# Substitutions in a nanobody against a Pedobacter DUF2442 protein

The target was the DUF2442 domain-containing protein from Pedobacter.

Target sequence: MIRFDLQYKGRKLTIDPQENGVYRIMDGEEKIGVIYATIDNGNIGWSTQDELPNDFVKELGSLITEHNDSSS

Starting nanobody, numbered sequentially along the chain: ELQLVESGGGLVQAGGSLTVSCAASGFSLKMFPMGWSRQAPGKERELVAGIGPLGDTSYADTVKGRFTISRDNAKNTLYLQMNSLKPEDTAMYYCARIRPGPGPGTVFEAYWGQGTQVTVSG

A model of the two together, with the target as the first chain:
Amino acid sequence: MIRFDLQYKGRKLTIDPQENGVYRIMDGEEKIGVIYATIDNGNIGWSTQDELPNDFVKELGSLITEHNDSSS
Amino acid sequence: ELQLVESGGGLVQAGGSLTVSCAASGFSLKMFPMGWSRQAPGKERELVAGIGPLGDTSYADTVKGRFTISRDNAKNTLYLQMNSLKPEDTAMYYCARIRPGPGPGTVFEAYWGQGTQVTVSG
Repeated sequence: MIRFDLQYKGRKLTIDPQENGVYRIMDGEEKIGVIYATIDNGNIGWSTQDELPNDFVKELGSLITEHNDSSS
Repeated sequence: ELQLVESGGGLVQAGGSLTVSCAASGFSLKMFPMGWSRQAPGKERELVAGIGPLGDTSYADTVKGRFTISRDNAKNTLYLQMNSLKPEDTAMYYCARIRPGPGPGTVFEAYWGQGTQVTVSG
């Protein structure tokens, strides 16, 4: 998968897909963190091991999902 | 170009076992949450098993302990091992790439295959 840009609350963030559904989030050259998809009790969510706000992880995960749905 | 092709369905007696497979092309299974859903005539489609990119799994209560989802990333293939089959497991089984649905706690199937029929007699 190829890195791509997203707009998040007026900021441009670069999403760098890694292996196994893990996504590295960049603001310019600054690494913001890493998020990944999870499944638990039939629910699909997004998680991080970094100190990131829950709303950020959830909302950015939704944007990544929309990106993945519109590209093969 | 994206395709999911299910296979391995058939007729099996109650108490028996069956493995269904799903060959994916056009994307790598390891990058996305994947699942198996089923639909019997006159019933709603039901997600019975899911697997996350990191290998985390989830099962519907109706199949827990009897069904096992797995994948082979080298073959880009998803599996569902079904044991202790019951007549109520009779359904068309679909492989799907899944994502969060529009409401909390819901799942949406972004892509799915043609299905493979599993029929449990007895």

All structures and binding effects described here were computed rather than measured, and may be mistaken.

Step 1. Following G50F in CDR2, the nanobody was predicted to bind far less tightly than the starting design. The glycine had only grazed the target's I39, and with phenylalanine no reliable bound arrangement emerged. A bulky ring may not have fitted where there had been no side chain. The starting sequence remained the working design.

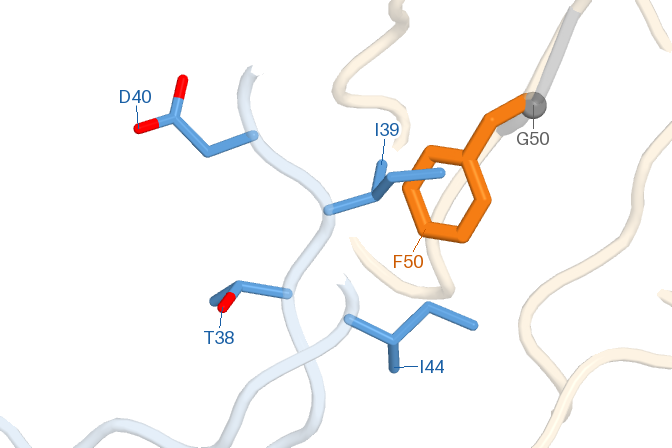
G50F laid onto the earlier design's pose, with the old residue in gray, the new side chain in orange and target residues T38, I39, D40 and I44 in blue. Each close-up shows one of several predicted models, with close polar atoms joined by dashes; the text follows the consensus of the predictions, so the two can differ.

Step 2. The P100V variant's predicted affinity decreased sharply. Proline in CDR3 had rested against the target's I44, whereas the valine variant could not be placed with confidence. Both residues are nonpolar, so the loss may have involved the ring's shape or its restraint on the loop backbone. Proline was retained.

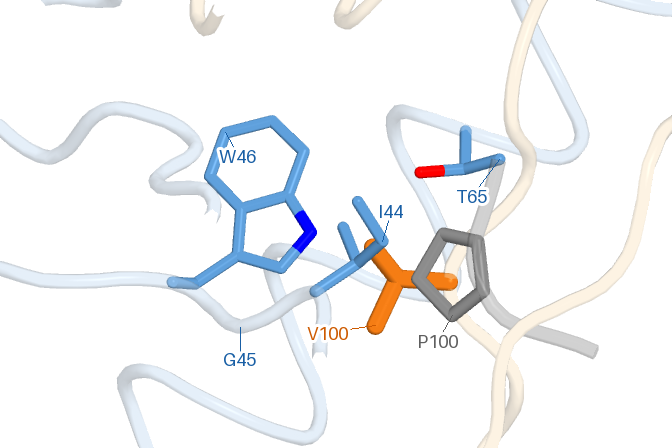
P100V with target residues I44, G45, W46 and T65.

Step 3. Given G103R in CDR3, binding was expected to improve. Neither glycine nor arginine made a lasting contact with the target, and elsewhere the binder's M31 lost its packing against the target's N20. The contacts therefore did not explain the gain. G103R entered the working design.

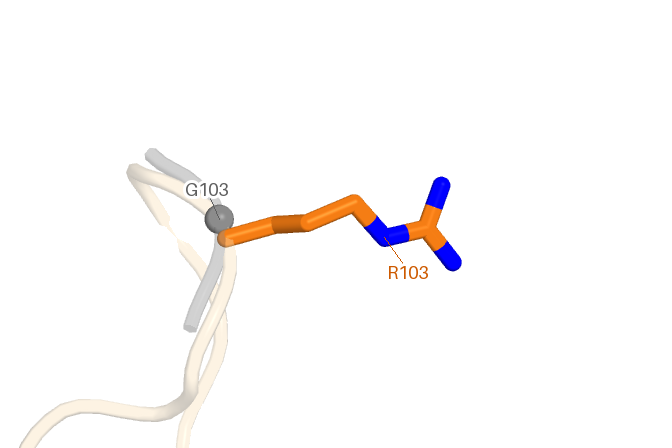
G103R, with no target residue near enough to be drawn.

Step 4. For S58A in CDR2, the prediction was much weaker binding than the working design's. Serine had lain against the target's I39 and formed hydrogen bonds to the backbone of N41 and G42; alanine merely packed against N41. Added packing of the binder's M31 and P53 on the target's N20 did not compensate. The hydroxyl probably secured this target loop in a way that a methyl group could not, and serine stayed.

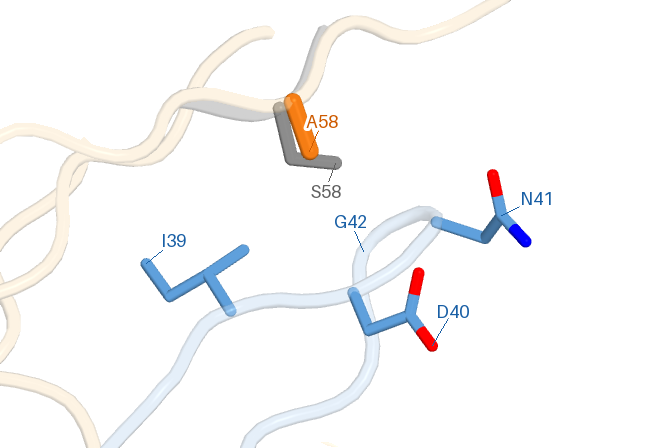
S58A with target residues I39, D40, N41 and G42.

Step 5. Following P33V in CDR1, the nanobody was predicted to bind more tightly. Proline had contacted the target's A37 and I44, while valine contacted I39 and I44, its branched side chain plausibly a better match for the isoleucines. The binder's K30 and Y111 also gained packing on the target's E19 and S72, respectively, although its D56 no longer packed against I39. The substitution was carried forward alongside G103R.

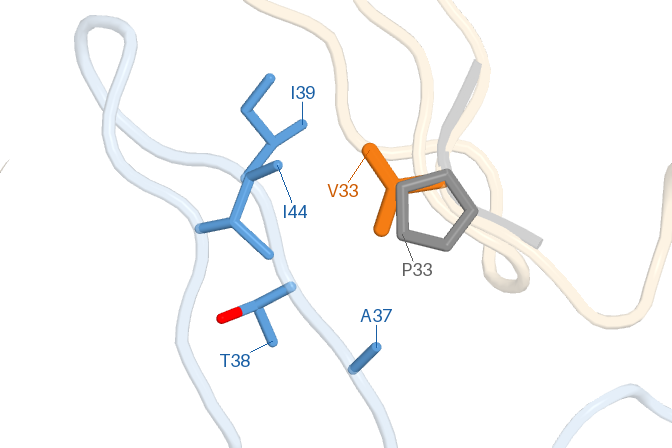
P33V with target residues A37, T38, I39 and I44.

Step 6. The K30I variant's computed affinity increased. Lysine in CDR1 had leaned on the target's E19 and hydrogen bonded to its backbone. Isoleucine settled farther along that loop, against N20 and G21, while the binder's L54 lost contact with the target's V22. Glycine leaves the backbone accessible, and covering it with a compact nonpolar group may have outweighed the lost hydrogen bond. K30I joined the working design.

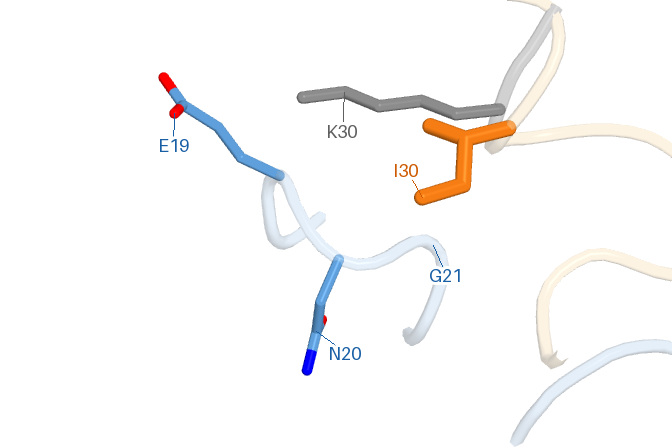
K30I with target residues E19, N20 and G21.

Step 7. Given R99L in CDR3, binding was expected to be greatly diminished. Arginine had packed along T65 and formed a salt bridge with D69, both in a target helix. The leucine variant yielded no dependable model of the complex. Leucine offers hydrocarbon surface but no positive charge, which suggested that pairing with the aspartate mattered. The substitution was dropped.

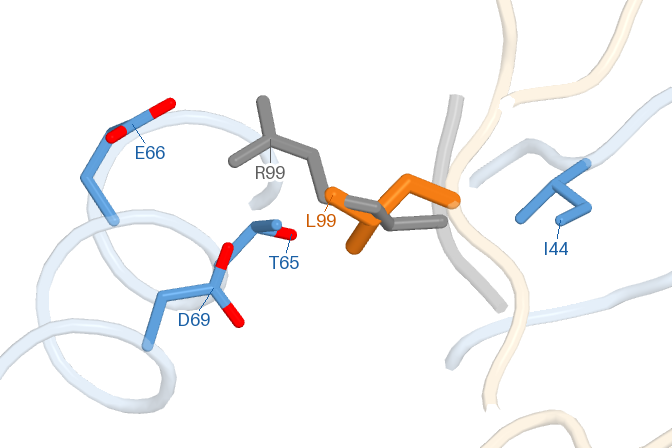
R99L laid onto the earlier design's pose, with target residues I44, T65, E66 and D69.

Step 8. For M31F in CDR1, predicted binding was weakened relative to the working design. Methionine had nestled among the target's M1, P17, G21 and Y23. Phenylalanine kept these partners and added Q18, but the binder's P53 lost its contact with G21. The rigid ring may have fitted less comfortably than a flexible chain, despite its wider reach. Methionine was kept.

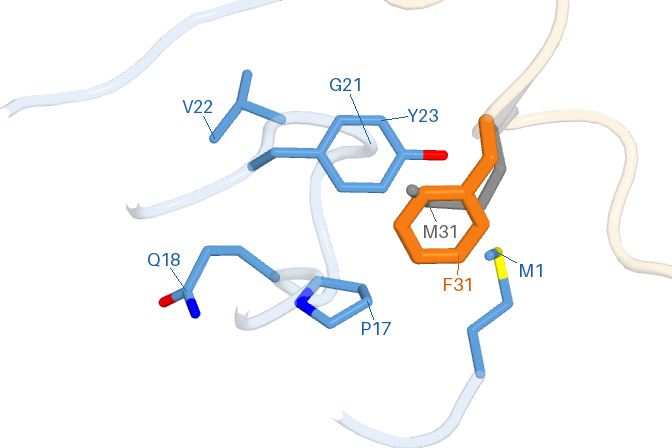
M31F with target residues M1, P17, Q18, G21, V22 and Y23.

Step 9. The R99F variant's predicted affinity fell steeply. Where arginine had engaged the target's T65 and D69, phenylalanine left the binding orientation uncertain. An aromatic ring served no better than leucine, so nonpolar bulk seemed unable to replace a charged group beside the aspartate. The working design was unchanged.

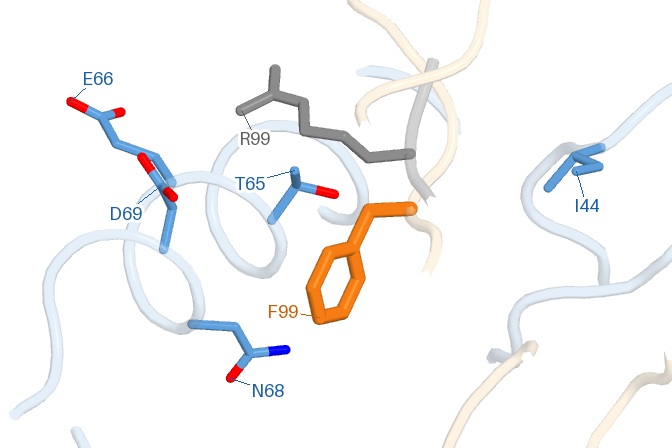
R99F with target residues I44, T65, E66, N68 and D69.

Step 10. Given G50S, much poorer binding was expected. Serine, like glycine, only brushed the target's I39, but the neighboring contacts shifted: the binder's D56 gained packing on I39 and its S58 lost it. The direct contact did not explain so large an effect. Even a small side chain may have crowded this part of CDR2 or altered its backbone, and glycine was retained.

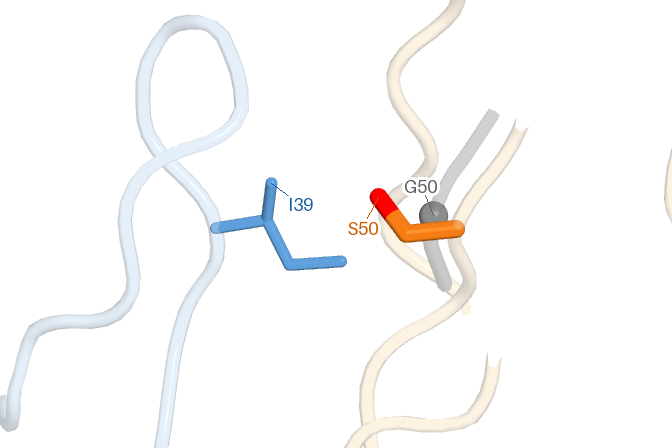
G50S with target residue I39.

Step 11. For D56Y in CDR2, the calculation gave far weaker binding than the working design's. Aspartate had made a hydrogen bond to the backbone of the target's I39, whereas tyrosine scarcely met that residue. A short carboxylate is well suited to accepting a bond from a backbone amide, and the much longer tyrosine probably could not reproduce the geometry. Aspartate stayed.

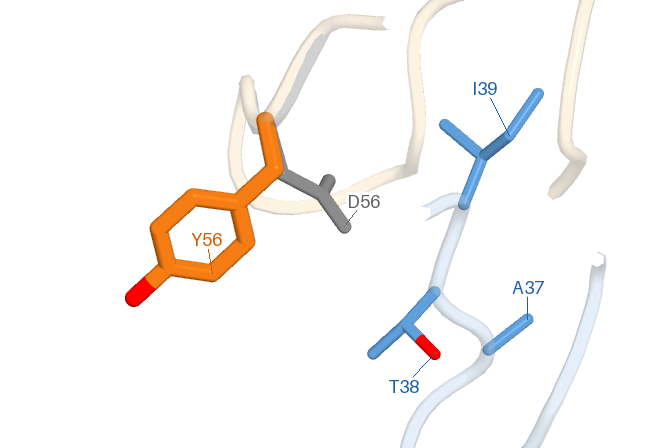
D56Y with target residues A37, T38 and I39.

Step 12. Following V33P, the nanobody was predicted to bind far less tightly. Restoring proline exchanged contact with the target's I39 for contact with A37, preserved that with I44, and brought the binder's D56 back against I39. This reversed the local changes of step 5, now with I30 in the binder, and supported the inference that valine was useful because it spanned the isoleucines. Valine remained.

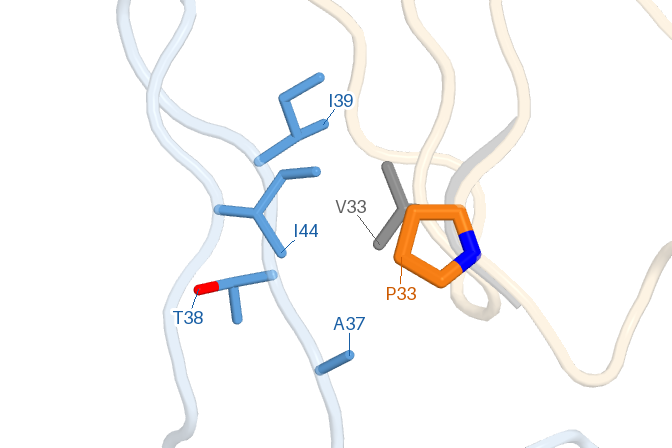
V33P with target residues A37, T38, I39 and I44.

Step 13. The F32S variant's computed affinity decreased greatly. The CDR1 phenylalanine had packed against the target's M1 and N68, linking the amino terminus and the helix; with serine, the complex could not be modelled convincingly. A small polar group presumably could not supply the broad surface needed to reach both. The substitution was not adopted.

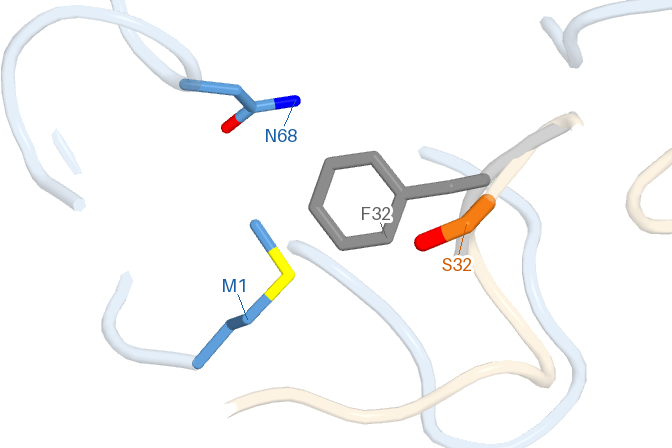
F32S laid onto the earlier design's pose, with target residues M1 and N68.

Step 14. Given Y111N in CDR3, binding was expected to be diminished. Tyrosine had hydrogen bonded to the backbone of the target's D69 and rested against S72. Asparagine held no persistent contact, although the binder's R99 gained packing on D69. Asparagine can form hydrogen bonds too, but it was probably too short to reach the end of the helix. Tyrosine was kept.

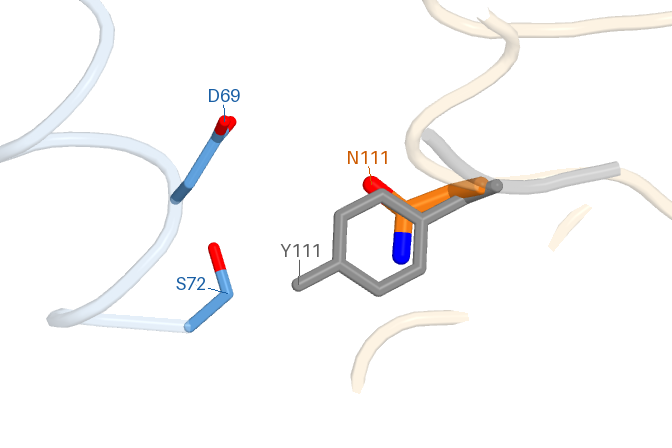
Y111N with target residues D69 and S72.

Step 15. For R97Y in CDR3, predicted binding was severely weakened relative to the working design. Arginine's salt bridge with the target's D69 became a hydrogen bond from tyrosine to the same residue. Since the partner was preserved, the loss suggested that a neutral hydroxyl was a poor replacement for a positive charge, though the ring's shape may also have contributed. Arginine remained.

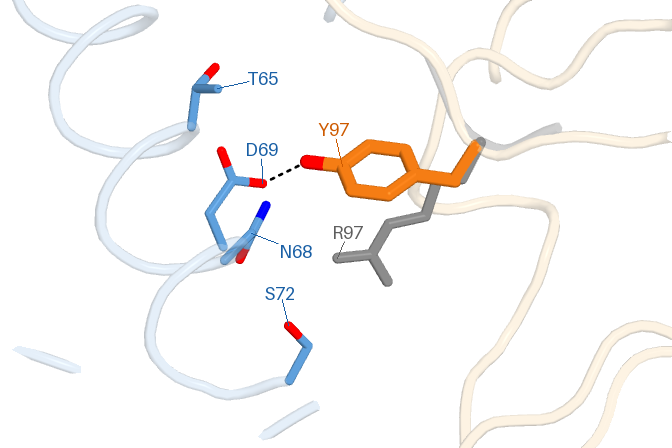
R97Y with target residues T65, N68, D69 and S72.

Step 16. Following I98F in CDR3, the nanobody was predicted to bind less tightly. Both side chains packed against the target's I44. The binder's V33 gained contact with the target's A37 and T38, and its R99 gained packing on D69. However, the binder's R97 lost its salt bridge to D69, and its Y111 lost both the backbone hydrogen bond to D69 and the contact with S72. The larger ring seemed to have shifted the loop at the expense of its polar interactions, and isoleucine stayed.

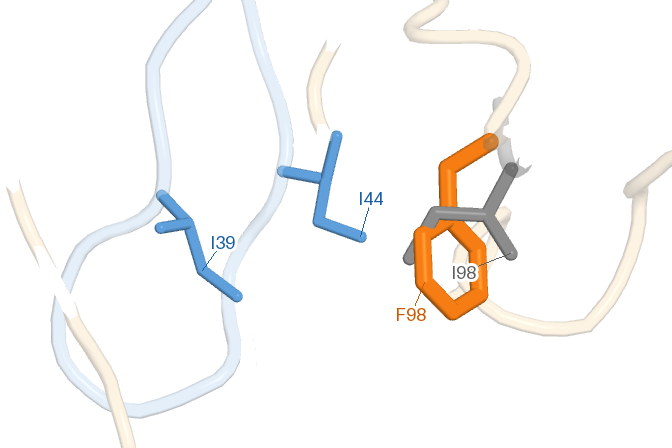
I98F with target residues I39 and I44.

Step 17. The R99H variant's modelled affinity dropped sharply. Histidine preserved the packing against the target's T65 but offered D69 a hydrogen bond in place of a salt bridge. It is shorter than arginine and mostly uncharged at neutral pH. Together with the leucine and phenylalanine variants, this pointed to a need for both reach and positive charge. Arginine was retained.

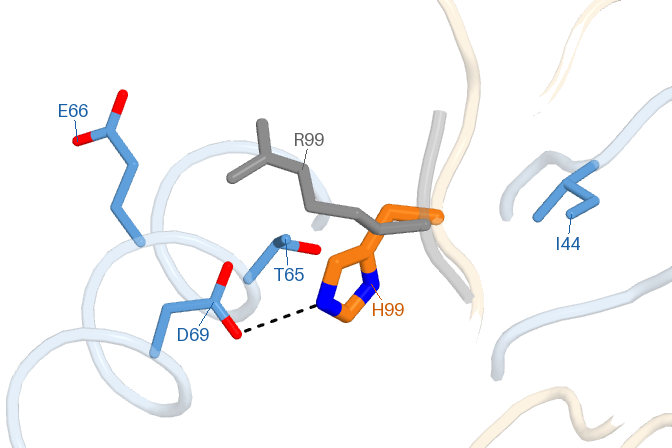
R99H with target residues I44, T65, E66 and D69.

Step 18. Given G50F, this time in the working design carrying I30, V33 and R103, binding was expected to be greatly reduced. Unlike in step 1, a bound arrangement was obtained, with the ring against the target's I39 and G42 where glycine had hardly touched I39. The binder's D56 gained packing on I39, but its S58 lost both its I39 contact and its hydrogen bond to the G42 backbone. The ring apparently displaced more valuable interactions than it supplied, and glycine stayed.

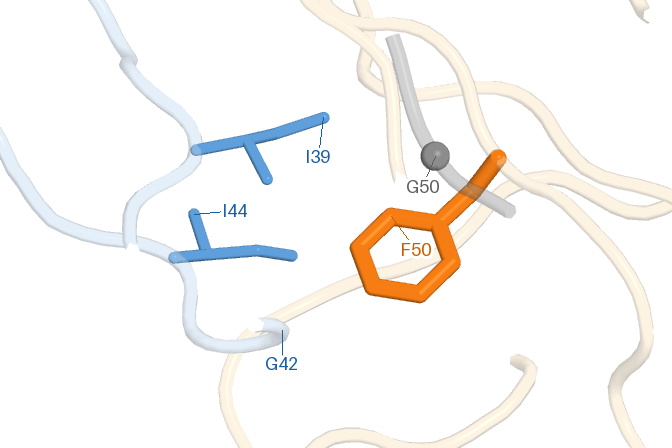
G50F with target residues I39, G42 and I44.

Step 19. For I30L, the prediction was weaker binding than the working design's. Isoleucine had covered the target's N20 and G21, whereas leucine reached only N20, and renewed contact between the binder's L54 and the target's V22 did not make up the difference. As the side chains are isomers, branching close to the backbone probably mattered more than size. Isoleucine was kept.

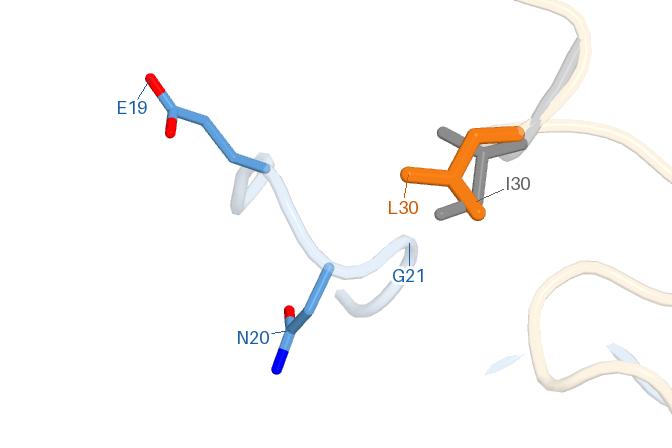
I30L with target residues E19, N20 and G21.

The best design overall was the working design established in step 6. It combined K30I, P33V and G103R, and was predicted to bind far more tightly than the starting nanobody, with a confidently modelled interface.

Final sequence: ELQLVESGGGLVQAGGSLTVSCAASGFSLIMFVMGWSRQAPGKERELVAGIGPLGDTSYADTVKGRFTISRDNAKNTLYLQMNSLKPEDTAMYYCARIRPGPRPGTVFEAYWGQGTQVTVSG

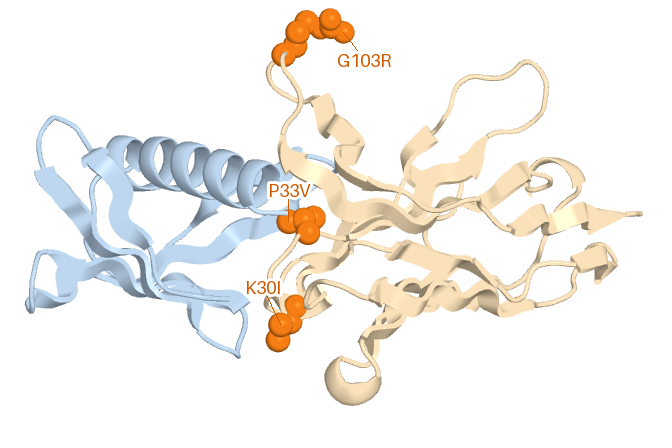
The whole final complex, with the target in pale blue, the binder in pale orange and the side chains introduced by K30I, P33V and G103R as orange spheres.

The predictions favored a binder that met the target's D69 with long, positively charged side chains, namely arginines at positions 97 and 99, supported by a tyrosine at 111 that reached the backbone there. Around the target's I39 and I44 they favored nonpolar residues of moderate size, with the binder's V33 spanning both and its I98 and P100 against I44. The target backbone at I39 and G42 was best served by the short hydrogen-bonding side chains of the binder's D56 and S58, with glycine left at position 50.

In CDR1, the predictions favored isoleucine at 30 over the target's N20 and G21, a flexible methionine at 31, and an aromatic ring at 32 against the target's M1 and N68. Arginine at binder position 103 was also preferred, without an evident contact to account for it. The changes to avoid were removing the charges facing D69, adding a side chain at 50, replacing the proline at 100, shrinking the aromatics at 32 and 111, giving up the hydrogen bonds from 56 and 58, and introducing phenylalanine at 31 or 98. Extra packing tended not to improve predicted binding when it disturbed the contacts of neighboring residues.